Q: The target is a DUF695 domain-containing protein: MSEEYRVVIPDEVFAVLEWTEDDLPAICVVNQSLANFDPKIVFAWHLSIIVDCAELADNGMPTLDENVILDQIGDHFDENIKADGNALFLARITWNGTRQFLYRVYDPKVVNAFLTDIIQNDKHIRPFDFRMELDKDWEFANYYLKHWET

The starting minibinder is: MIPYEAFVKLRNKANLEHELKRMLRVAEKLLEENPDYVVELEIEEDDNGTVSLELTIYDDDDEEEQ

Predicted structure:
């Protein structure tokens, strides 16, 4: 397959899932449009970014003010990670003082450079860790996308 | 072809054990299916205390074409 393989990025369609994990609430916002997306092999890399929240309620959820900051961080990630069609937004999970952002990525080097620059130059508003890993069969993404099938 | 590759950046060393255990689980699965695969793991810590992990799993036969 060549780099000229046609890719149409669908409009994002969100679903909200709520559950309890280790006696704390968890909320996931997942982009359901990826369940029928093809060609999946183009976005073979699974990116997980876990951001540490600063201001929390007793149940581990961010306060209203903290959510504003986390939304700004998410917008910054979206602007840079999805640029030029390089990634698809998969999901956002909030649980136990963290917000996790999940993406499917085409060129991991571009995204790795972006995130590493933030970390190395102390440019982040909130500390975060990330993992970028090859997942050609979308096994990690399908875990989240299966919710619409039940 | 590389069957698996991952890189991780951690600011919180408490998560190091979790990430290493996760990598071990991936390697064990792939080696069960393909015993000839080679596992390479690199661990580095920079001056800021950030830990970098890099895992590459590949077929050694593909690299020994001599």
């Amino acid at each position: 397959m060549s780099e000229e393989y046609r890719v149409v990025i669908p409009d994002e369609v969100f679903a909200v899932l709520e559950w309890t994990e280790d006696d704390l609430p968890a909320i996931c916002v997942v982009n359901q449009s990826l369940a029928n997306f093809d060609p999946k092999i183009v976005f073979a890399w699974h990116l997980s970014i876990i951001v540490d929240c600063a201001e929390l309620a007793d149940n581990g959820m961010p306060t209203l003010d903290e959510n504003v900051i986390l939304d700004q961080i998410g917008d910054h990630f979206d602007e840079n990670i999805k640029a030029d069609g390089n990634a698809l937004f998969l999901a956002r999970i909030t649980w136990n003082g963290t917000r996790q952002f999940l993406y499917r990525v085409y060129d991991p080097k571009v995204v790795n450079a972006f995130l590493t620059d933030i970390i190395q130059n102390d440019k982040h508003i909130r500390p975060f860790d990330f993992r970028m890993e090859l997942d050609k069969d979308w096994e990690f993404a399908n875990y989240y996308l299966k919710h619409w099938e039940t | 072809m590389i069957p698996y590759e991952a890189f991780v950046k951690l600011r919180n060393k408490a998560n190091l054990e979790h990430e290493l255990k996760r990598m071990l689980r991936v390697a064990e699965k792939l080696l069960e299916e393909n015993p000839d695969y080679v596992v390479e793991l690199e661990i580095e810590e920079d001056d800021n205390g950030t830990v970098s992990l890099e895992l590459t799993i590949y077929d050694d036969d593909d690299e020994e074409e001599q």

All structures and outcomes here are computed predictions, with nothing measured in a lab. What does A6V/F7M/K9E/L10F do in the binder's first strand?

A: Predicted binding is far weaker. In the starting design, our reference, binder Phe7 and Lys9 pair backbone to backbone with target Met132 and Phe130, while binder Ala6 and Leu10 rest against target Glu133 and Asp129. The candidate cannot be placed reliably, and no single mutation can be blamed.

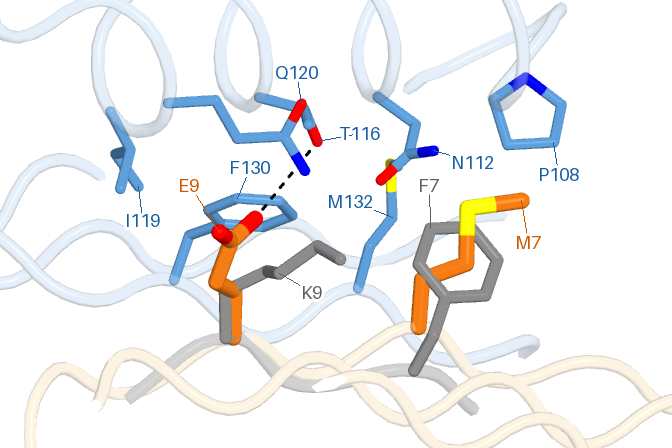
K9E and F7M are shown with old side chains in gray, new ones in orange and target residues, including Asn112, Thr116, Phe130 and Met132, in blue. Dashes in these pictures mark polar contacts in a single prediction; the text counts only contacts that most of the models share.

Q: What about N12E, in the following loop?

A: Predicted affinity is far lower. Binder Asn12 only grazes target Asp129, yet with glutamate there is no dependable binding pose. Repulsion between the two acidic side chains is a plausible cause.

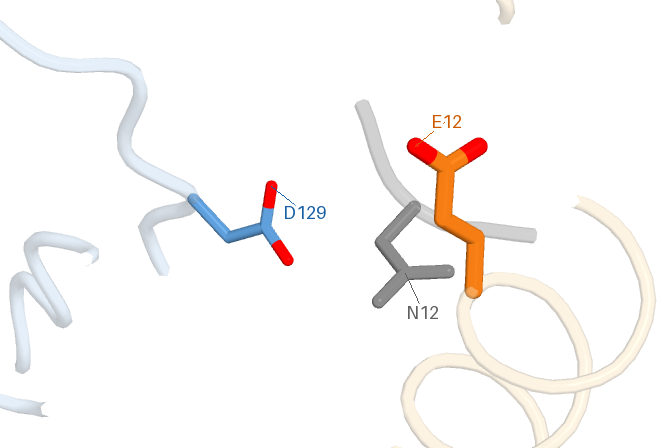
N12E is overlaid on the earlier pose with target Asp129.

Q: How does V8T fare in the strand?

A: It makes predicted binding much weaker. Binder Val8 lies against target Arg131, whereas the candidate's placement is uncertain. Threonine is similar in shape but trades a methyl for a hydroxyl, which suggests that this spot needs a nonpolar surface.

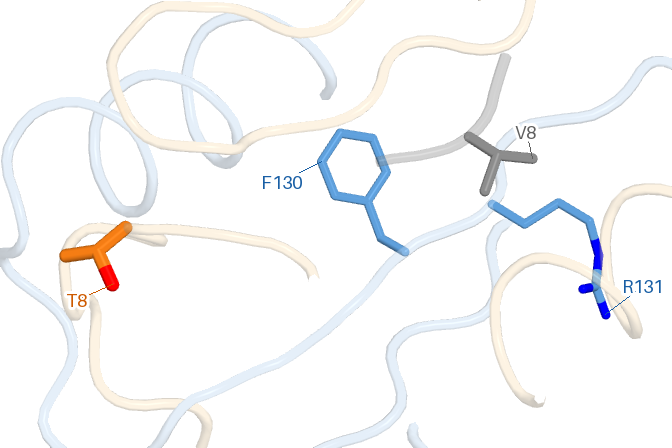
V8T is overlaid on the earlier pose with target Phe130 and Arg131.

Q: And Y4R/E5R/V8D/K29Y?

A: Predicted affinity is much lower, with no trustworthy pose. In the reference, binder Tyr4 hydrogen-bonds to target Glu133, binder Glu5 leans on target Trp45, and Lys29 in the binder's helix forms a salt bridge with target Glu139. The mutations alter all of these and put a charge at position 8, so several causes are possible.

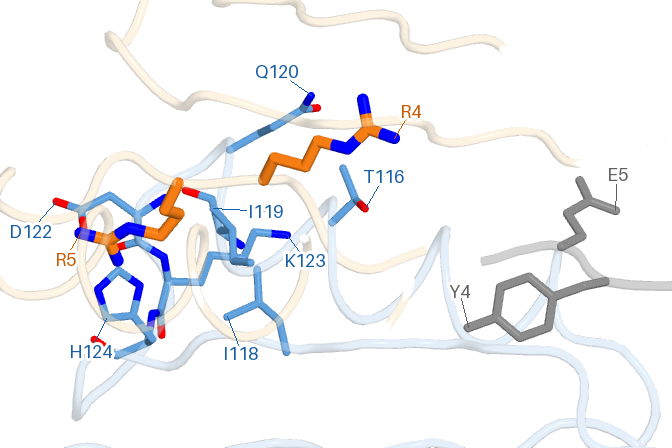
Y4R and E5R are overlaid on the earlier pose with target residues including Thr116, Ile119 and Gln120.

Q: What happens with F7L/R11A/R22Y/E42S?

A: Binding is predicted to be far weaker, and no reliable complex emerges. Binder Phe7 normally nestles against target Trp45, Asn112 and Met132, and binder Arg22 pairs its charge with target Glu133. Losing that ring or that salt bridge could matter. Binder Arg11 makes a backbone hydrogen bond to target Asp129, while binder Glu42 has no lasting contact.

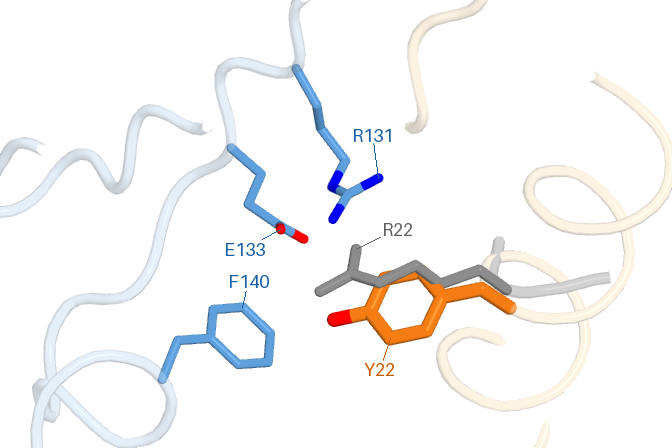
R22Y is overlaid on the earlier pose with target Arg131, Glu133 and Phe140.

Q: What does K9H do alone?

A: Predicted affinity is lower. Binder His9 keeps lysine's contacts with target Thr116 and Phe130, including the backbone hydrogen bond to the latter, so the contacts do not explain the loss.

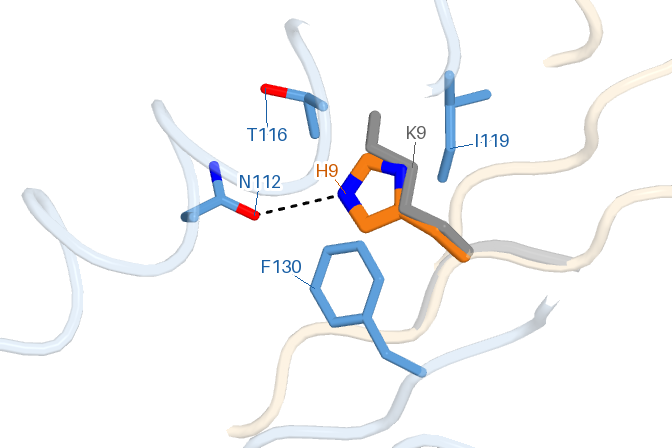
K9H appears with target Asn112, Thr116, Ile119 and Phe130.

Q: How about Y4W/F7Y/V8A/R11M?

A: This candidate has far weaker predicted binding and no convincing pose. It enlarges the binder rings that meet target Glu133 and Trp45, trims the valine beside target Arg131, and removes a positive charge near target Asp129. These effects cannot be separated.

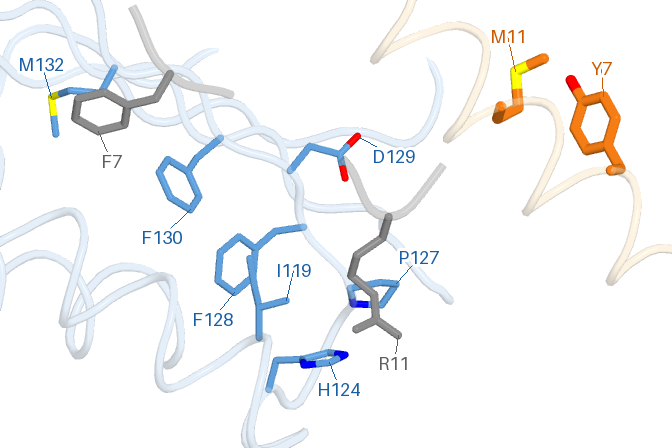
R11M and F7Y are overlaid on the earlier pose with target residues including Asp129, Phe130 and Met132.

Q: And E5F/A6V/L10F/R22W?

A: Expected affinity is far lower, so the starting design remains the reference. Binder positions 5, 6 and 10 gain bulk where they meet target Trp45, Glu133 and Asp129, and position 22 loses the charge behind its salt bridge. Crowding may contribute, but the pose is too uncertain to tell.

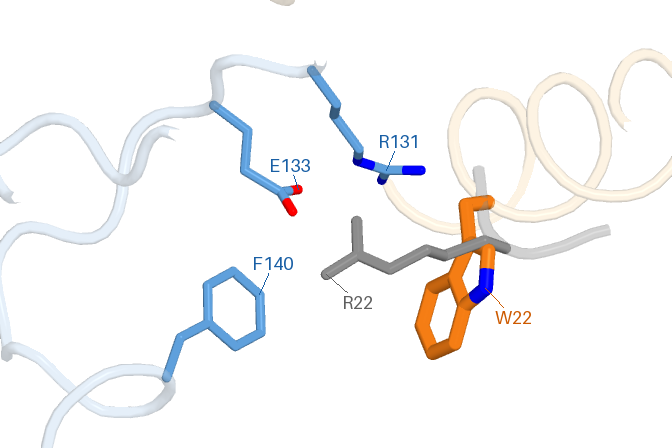
R22W appears with target Arg131, Glu133 and Phe140.

Q: What comes of E5Y by itself?

A: Predicted binding is stronger, and this candidate becomes the reference. Like glutamate, binder Tyr5 lies against target Trp45 and shares a backbone hydrogen bond with target Leu134. Its ring may suit the tryptophan's flat surface. Farther along, binder Arg11 gains salt bridges with target Asp52 and Asp129, so the benefit need not be local.

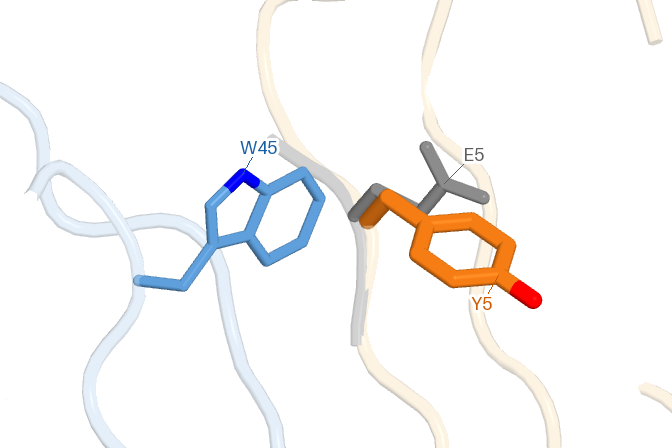
E5Y is shown with target Trp45.

Q: What about I2M, near the binder's N-terminus?

A: Predicted affinity is about the same, and the mutation is not kept. Either side chain only brushes target Leu134 and Lys136, consistent with a peripheral position.

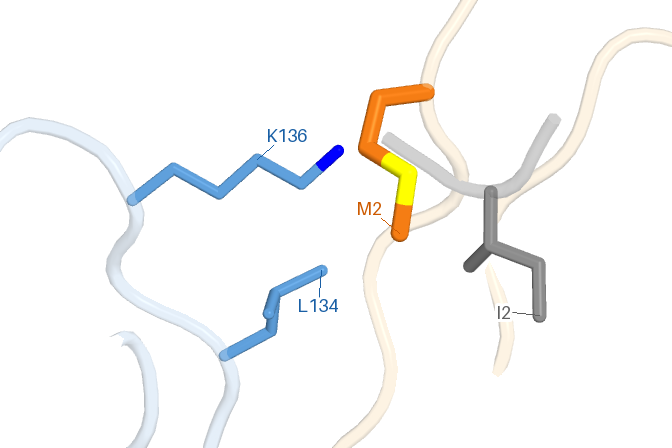
I2M appears with target Leu134 and Lys136, with the old binder overlaid on the new pose.

Q: How does Y5I/A6K/R11H/R22W compare?

A: Its predicted binding is weaker than the reference's. Binder Ile5 preserves the contacts with target Trp45 and Leu134, and binder Lys6 touches target Arg131 as well as Glu133. Binder His11 hydrogen-bonds to target Phe128 and Asp129 but lacks arginine's salt bridges, while binder Trp22 makes no lasting contact. The lost charge pairs are a reasonable, though unproven, explanation.

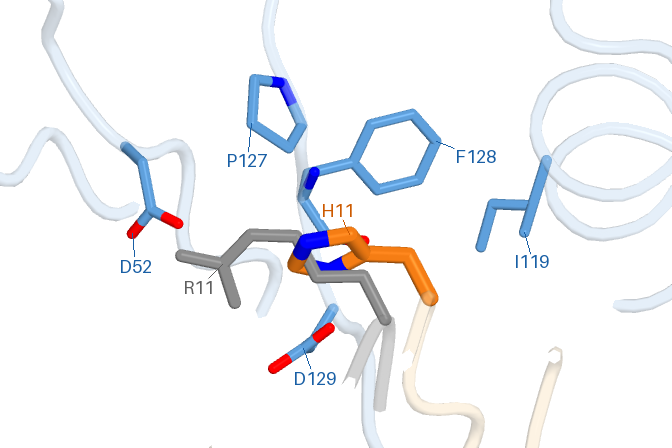
R11H is shown with target Asp52, Ile119, Pro127, Phe128 and Asp129.

Q: And I2D/A6L/K9M/L10Y?

A: Predicted affinity is much lower, with no settled pose. In the reference, binder Ile2 is peripheral, but binder Lys9 contacts target Thr116, Ile119 and Phe130, and binder Ala6 and Leu10 meet target Glu133 and Asp129. Larger side chains at 6 and 10 may fit poorly there, though neither mutation is isolated.

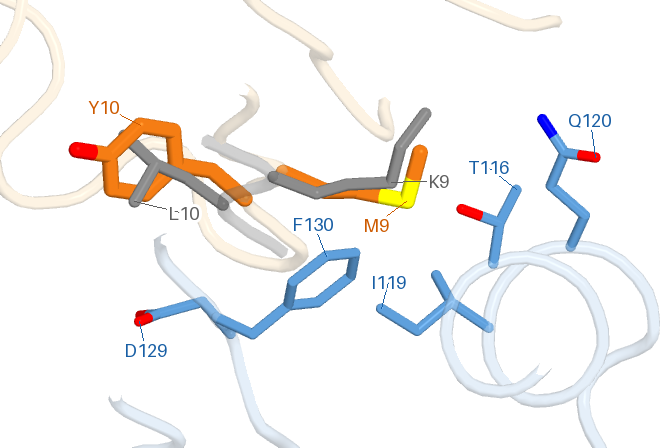
K9M and L10Y appear with target Thr116, Ile119, Gln120, Asp129 and Phe130.

Q: What does Y5E/K9G/R11K/L24G do?

A: Predicted binding is far stronger, and the whole set carries forward into the new reference. Binder position 5 returns to glutamate, still against target Trp45. Binder Gly9 gives up lysine's side-chain contacts but holds the backbone hydrogen bond with target Phe130. Binder Lys11 retains the salt bridges to target Asp52 and Asp129 and now rests on target Phe128 as well as Pro127. Position 24, in the binder's helix, has no persistent target contact before or after.

Meanwhile, binder Phe7 leaves target Phe130 and gains packing against Trp45, Pro108 and Met132. The strand may be seating more snugly, but no one mutation can take the credit.

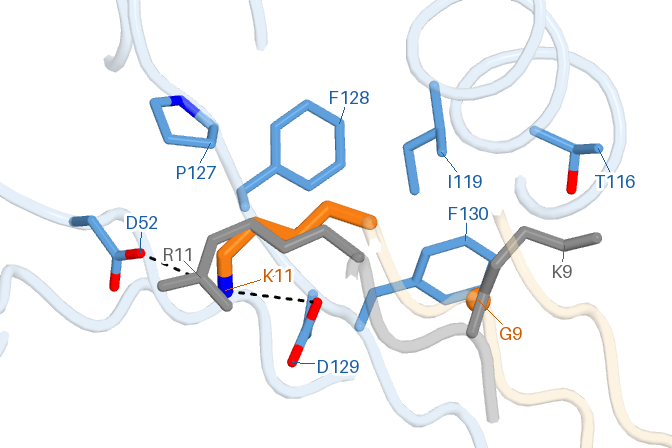
R11K and K9G appear with target residues including Asp52, Pro127, Phe128, Asp129 and Phe130.

Q: What follows from E5Y/F7Y/L10K/R22T?

A: Modelled affinity is far lower. The binder adopts a different pose, in which Tyr5, Tyr7 and Lys10 abandon their former partners and merely skim the target around Glu12, Phe14 and Val16. Binder Thr22 lies against target Ile9 and Phe43 instead of Arg131 and Glu133. Since E5Y helps in an earlier background, the other mutations are likelier causes.

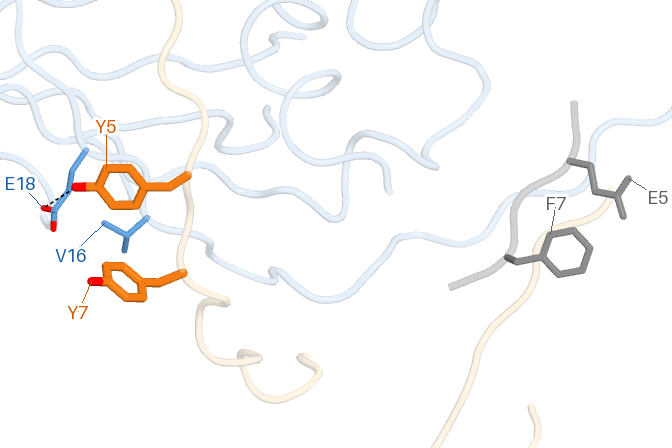
F7Y and E5Y appear with target Val16 and Glu18, with the old binder overlaid on the new pose.

Q: How about P3L/F7Y/V8Q/T50Y?

A: Binding is predicted to be much weaker. The pose shifts: binder Gln8 takes over the backbone pairing with target Phe130, and binder Tyr7 meets target Arg131, away from phenylalanine's former site. Binder Leu3 rests on target Leu134 and binder Tyr50 hydrogen-bonds to target Phe128, but binder Tyr4 and Glu5 lose target Glu133 and Trp45. The strand seems to slip by a residue, a cost the new contacts apparently cannot repay.

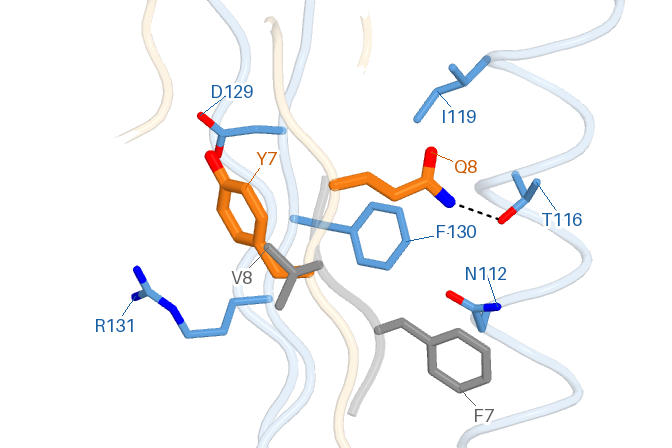
F7Y and V8Q appear with target residues including Thr116, Phe130 and Arg131, with the old binder overlaid on the new pose.

Q: What is the effect of E5M?

A: Predicted binding is essentially unchanged, so the reference keeps glutamate. Binder Met5 makes the same contacts with target Trp45 and Leu134, suggesting that a negative charge is not required here.

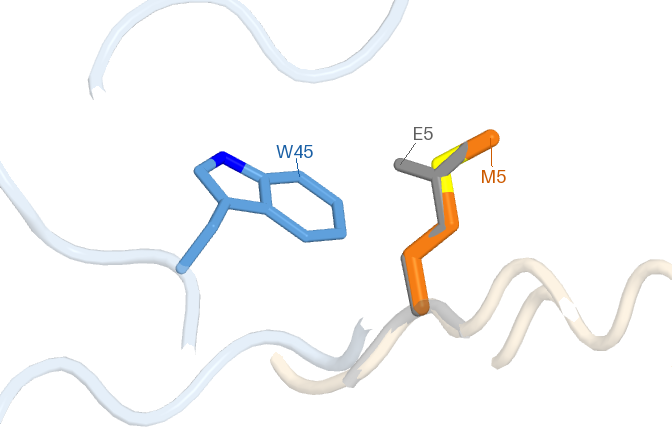
E5M is shown with target Trp45.

Q: And I2D/E5D/L10N/D46E?

A: Predicted affinity is far lower, and the binder's placement becomes unreliable. Binder Ile2 and Asp46 hardly reach the target in the reference. Shortening binder Glu5 beside target Trp45, or replacing binder Leu10 with a polar residue beside target Asp129, therefore seems more likely to matter.

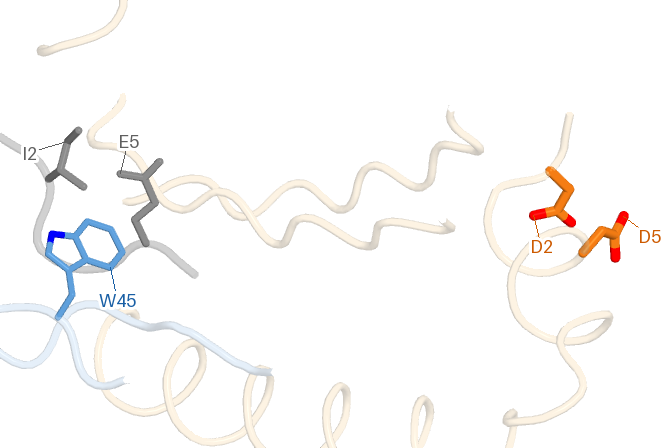
E5D and I2D are overlaid on the earlier pose with target Trp45.

Q: What does A6V do alone?

A: It gives weaker predicted binding and is not kept. Binder Ala6 touches target Glu133, and valine reaches target Arg131 too. Added contact is no guarantee of a better fit, and the branched side chain may crowd this spot.

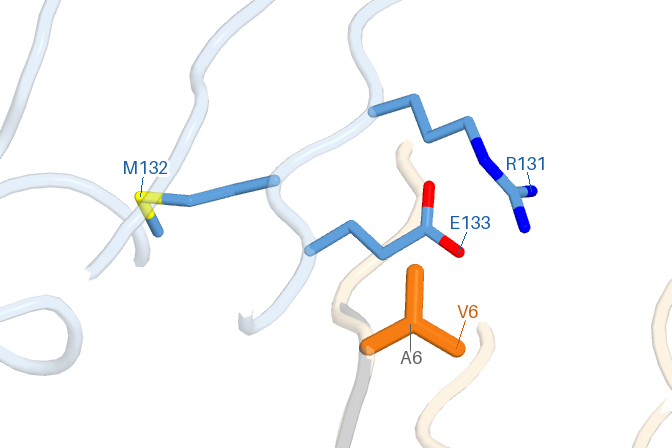
A6V appears with target Arg131, Met132 and Glu133.

Q: Which design comes out best overall?

A: The Y5E/K9G/R11K/L24G candidate does, with far stronger predicted binding than the start. Because Y5E undoes E5Y, its net mutations are K9G/R11K/L24G.

Its sequence is: MIPYEAFVGLKNKANLEHELKRMGRVAEKLLEENPDYVVELEIEEDDNGTVSLELTIYDDDDEEEQ

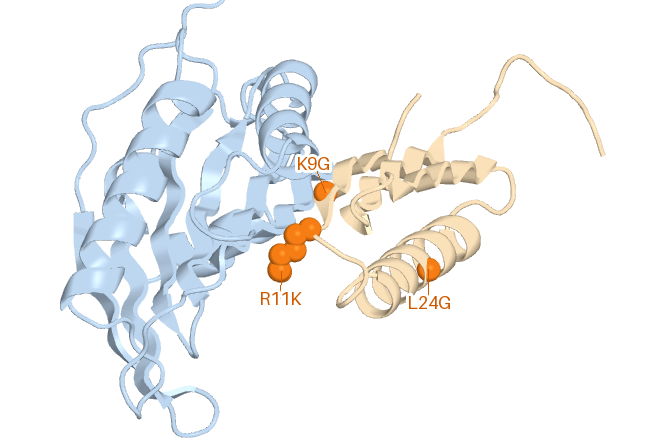
The final complex shows the target in pale blue and the binder in pale orange, with orange spheres marking K9G/R11K/L24G.

Q: What does this target want from a binder?

A: The predictions favor a binder strand whose positions 5, 7 and 9 pair through the backbone with target Leu134, Met132 and Phe130. Along that strand, they favor phenylalanine at 7 against target Trp45, Pro108, Asn112 and Met132, a small alanine at 6, and nonpolar valine and leucine at 8 and 10. Position 5 accepts glutamate, methionine or tyrosine, all able to lie against target Trp45. Position 9 needs no side chain, at least alongside R11K/L24G.

Around the strand, the favored design matches charges: binder Lys11 with target Asp52 and Asp129, binder Arg22 with target Glu133, and binder Glu19 with target Arg131. Binder Tyr4 and Asn15 add hydrogen bonds to target Glu133 and Asp129.

The clearest mutations to avoid are V8T and N12E, followed by A6V and K9H, since each lowers predicted affinity alone. Replacing binder Phe7, Leu10 or Arg22, or removing the positive charge at 11, also looks unfavorable, although that evidence comes only from combined mutations.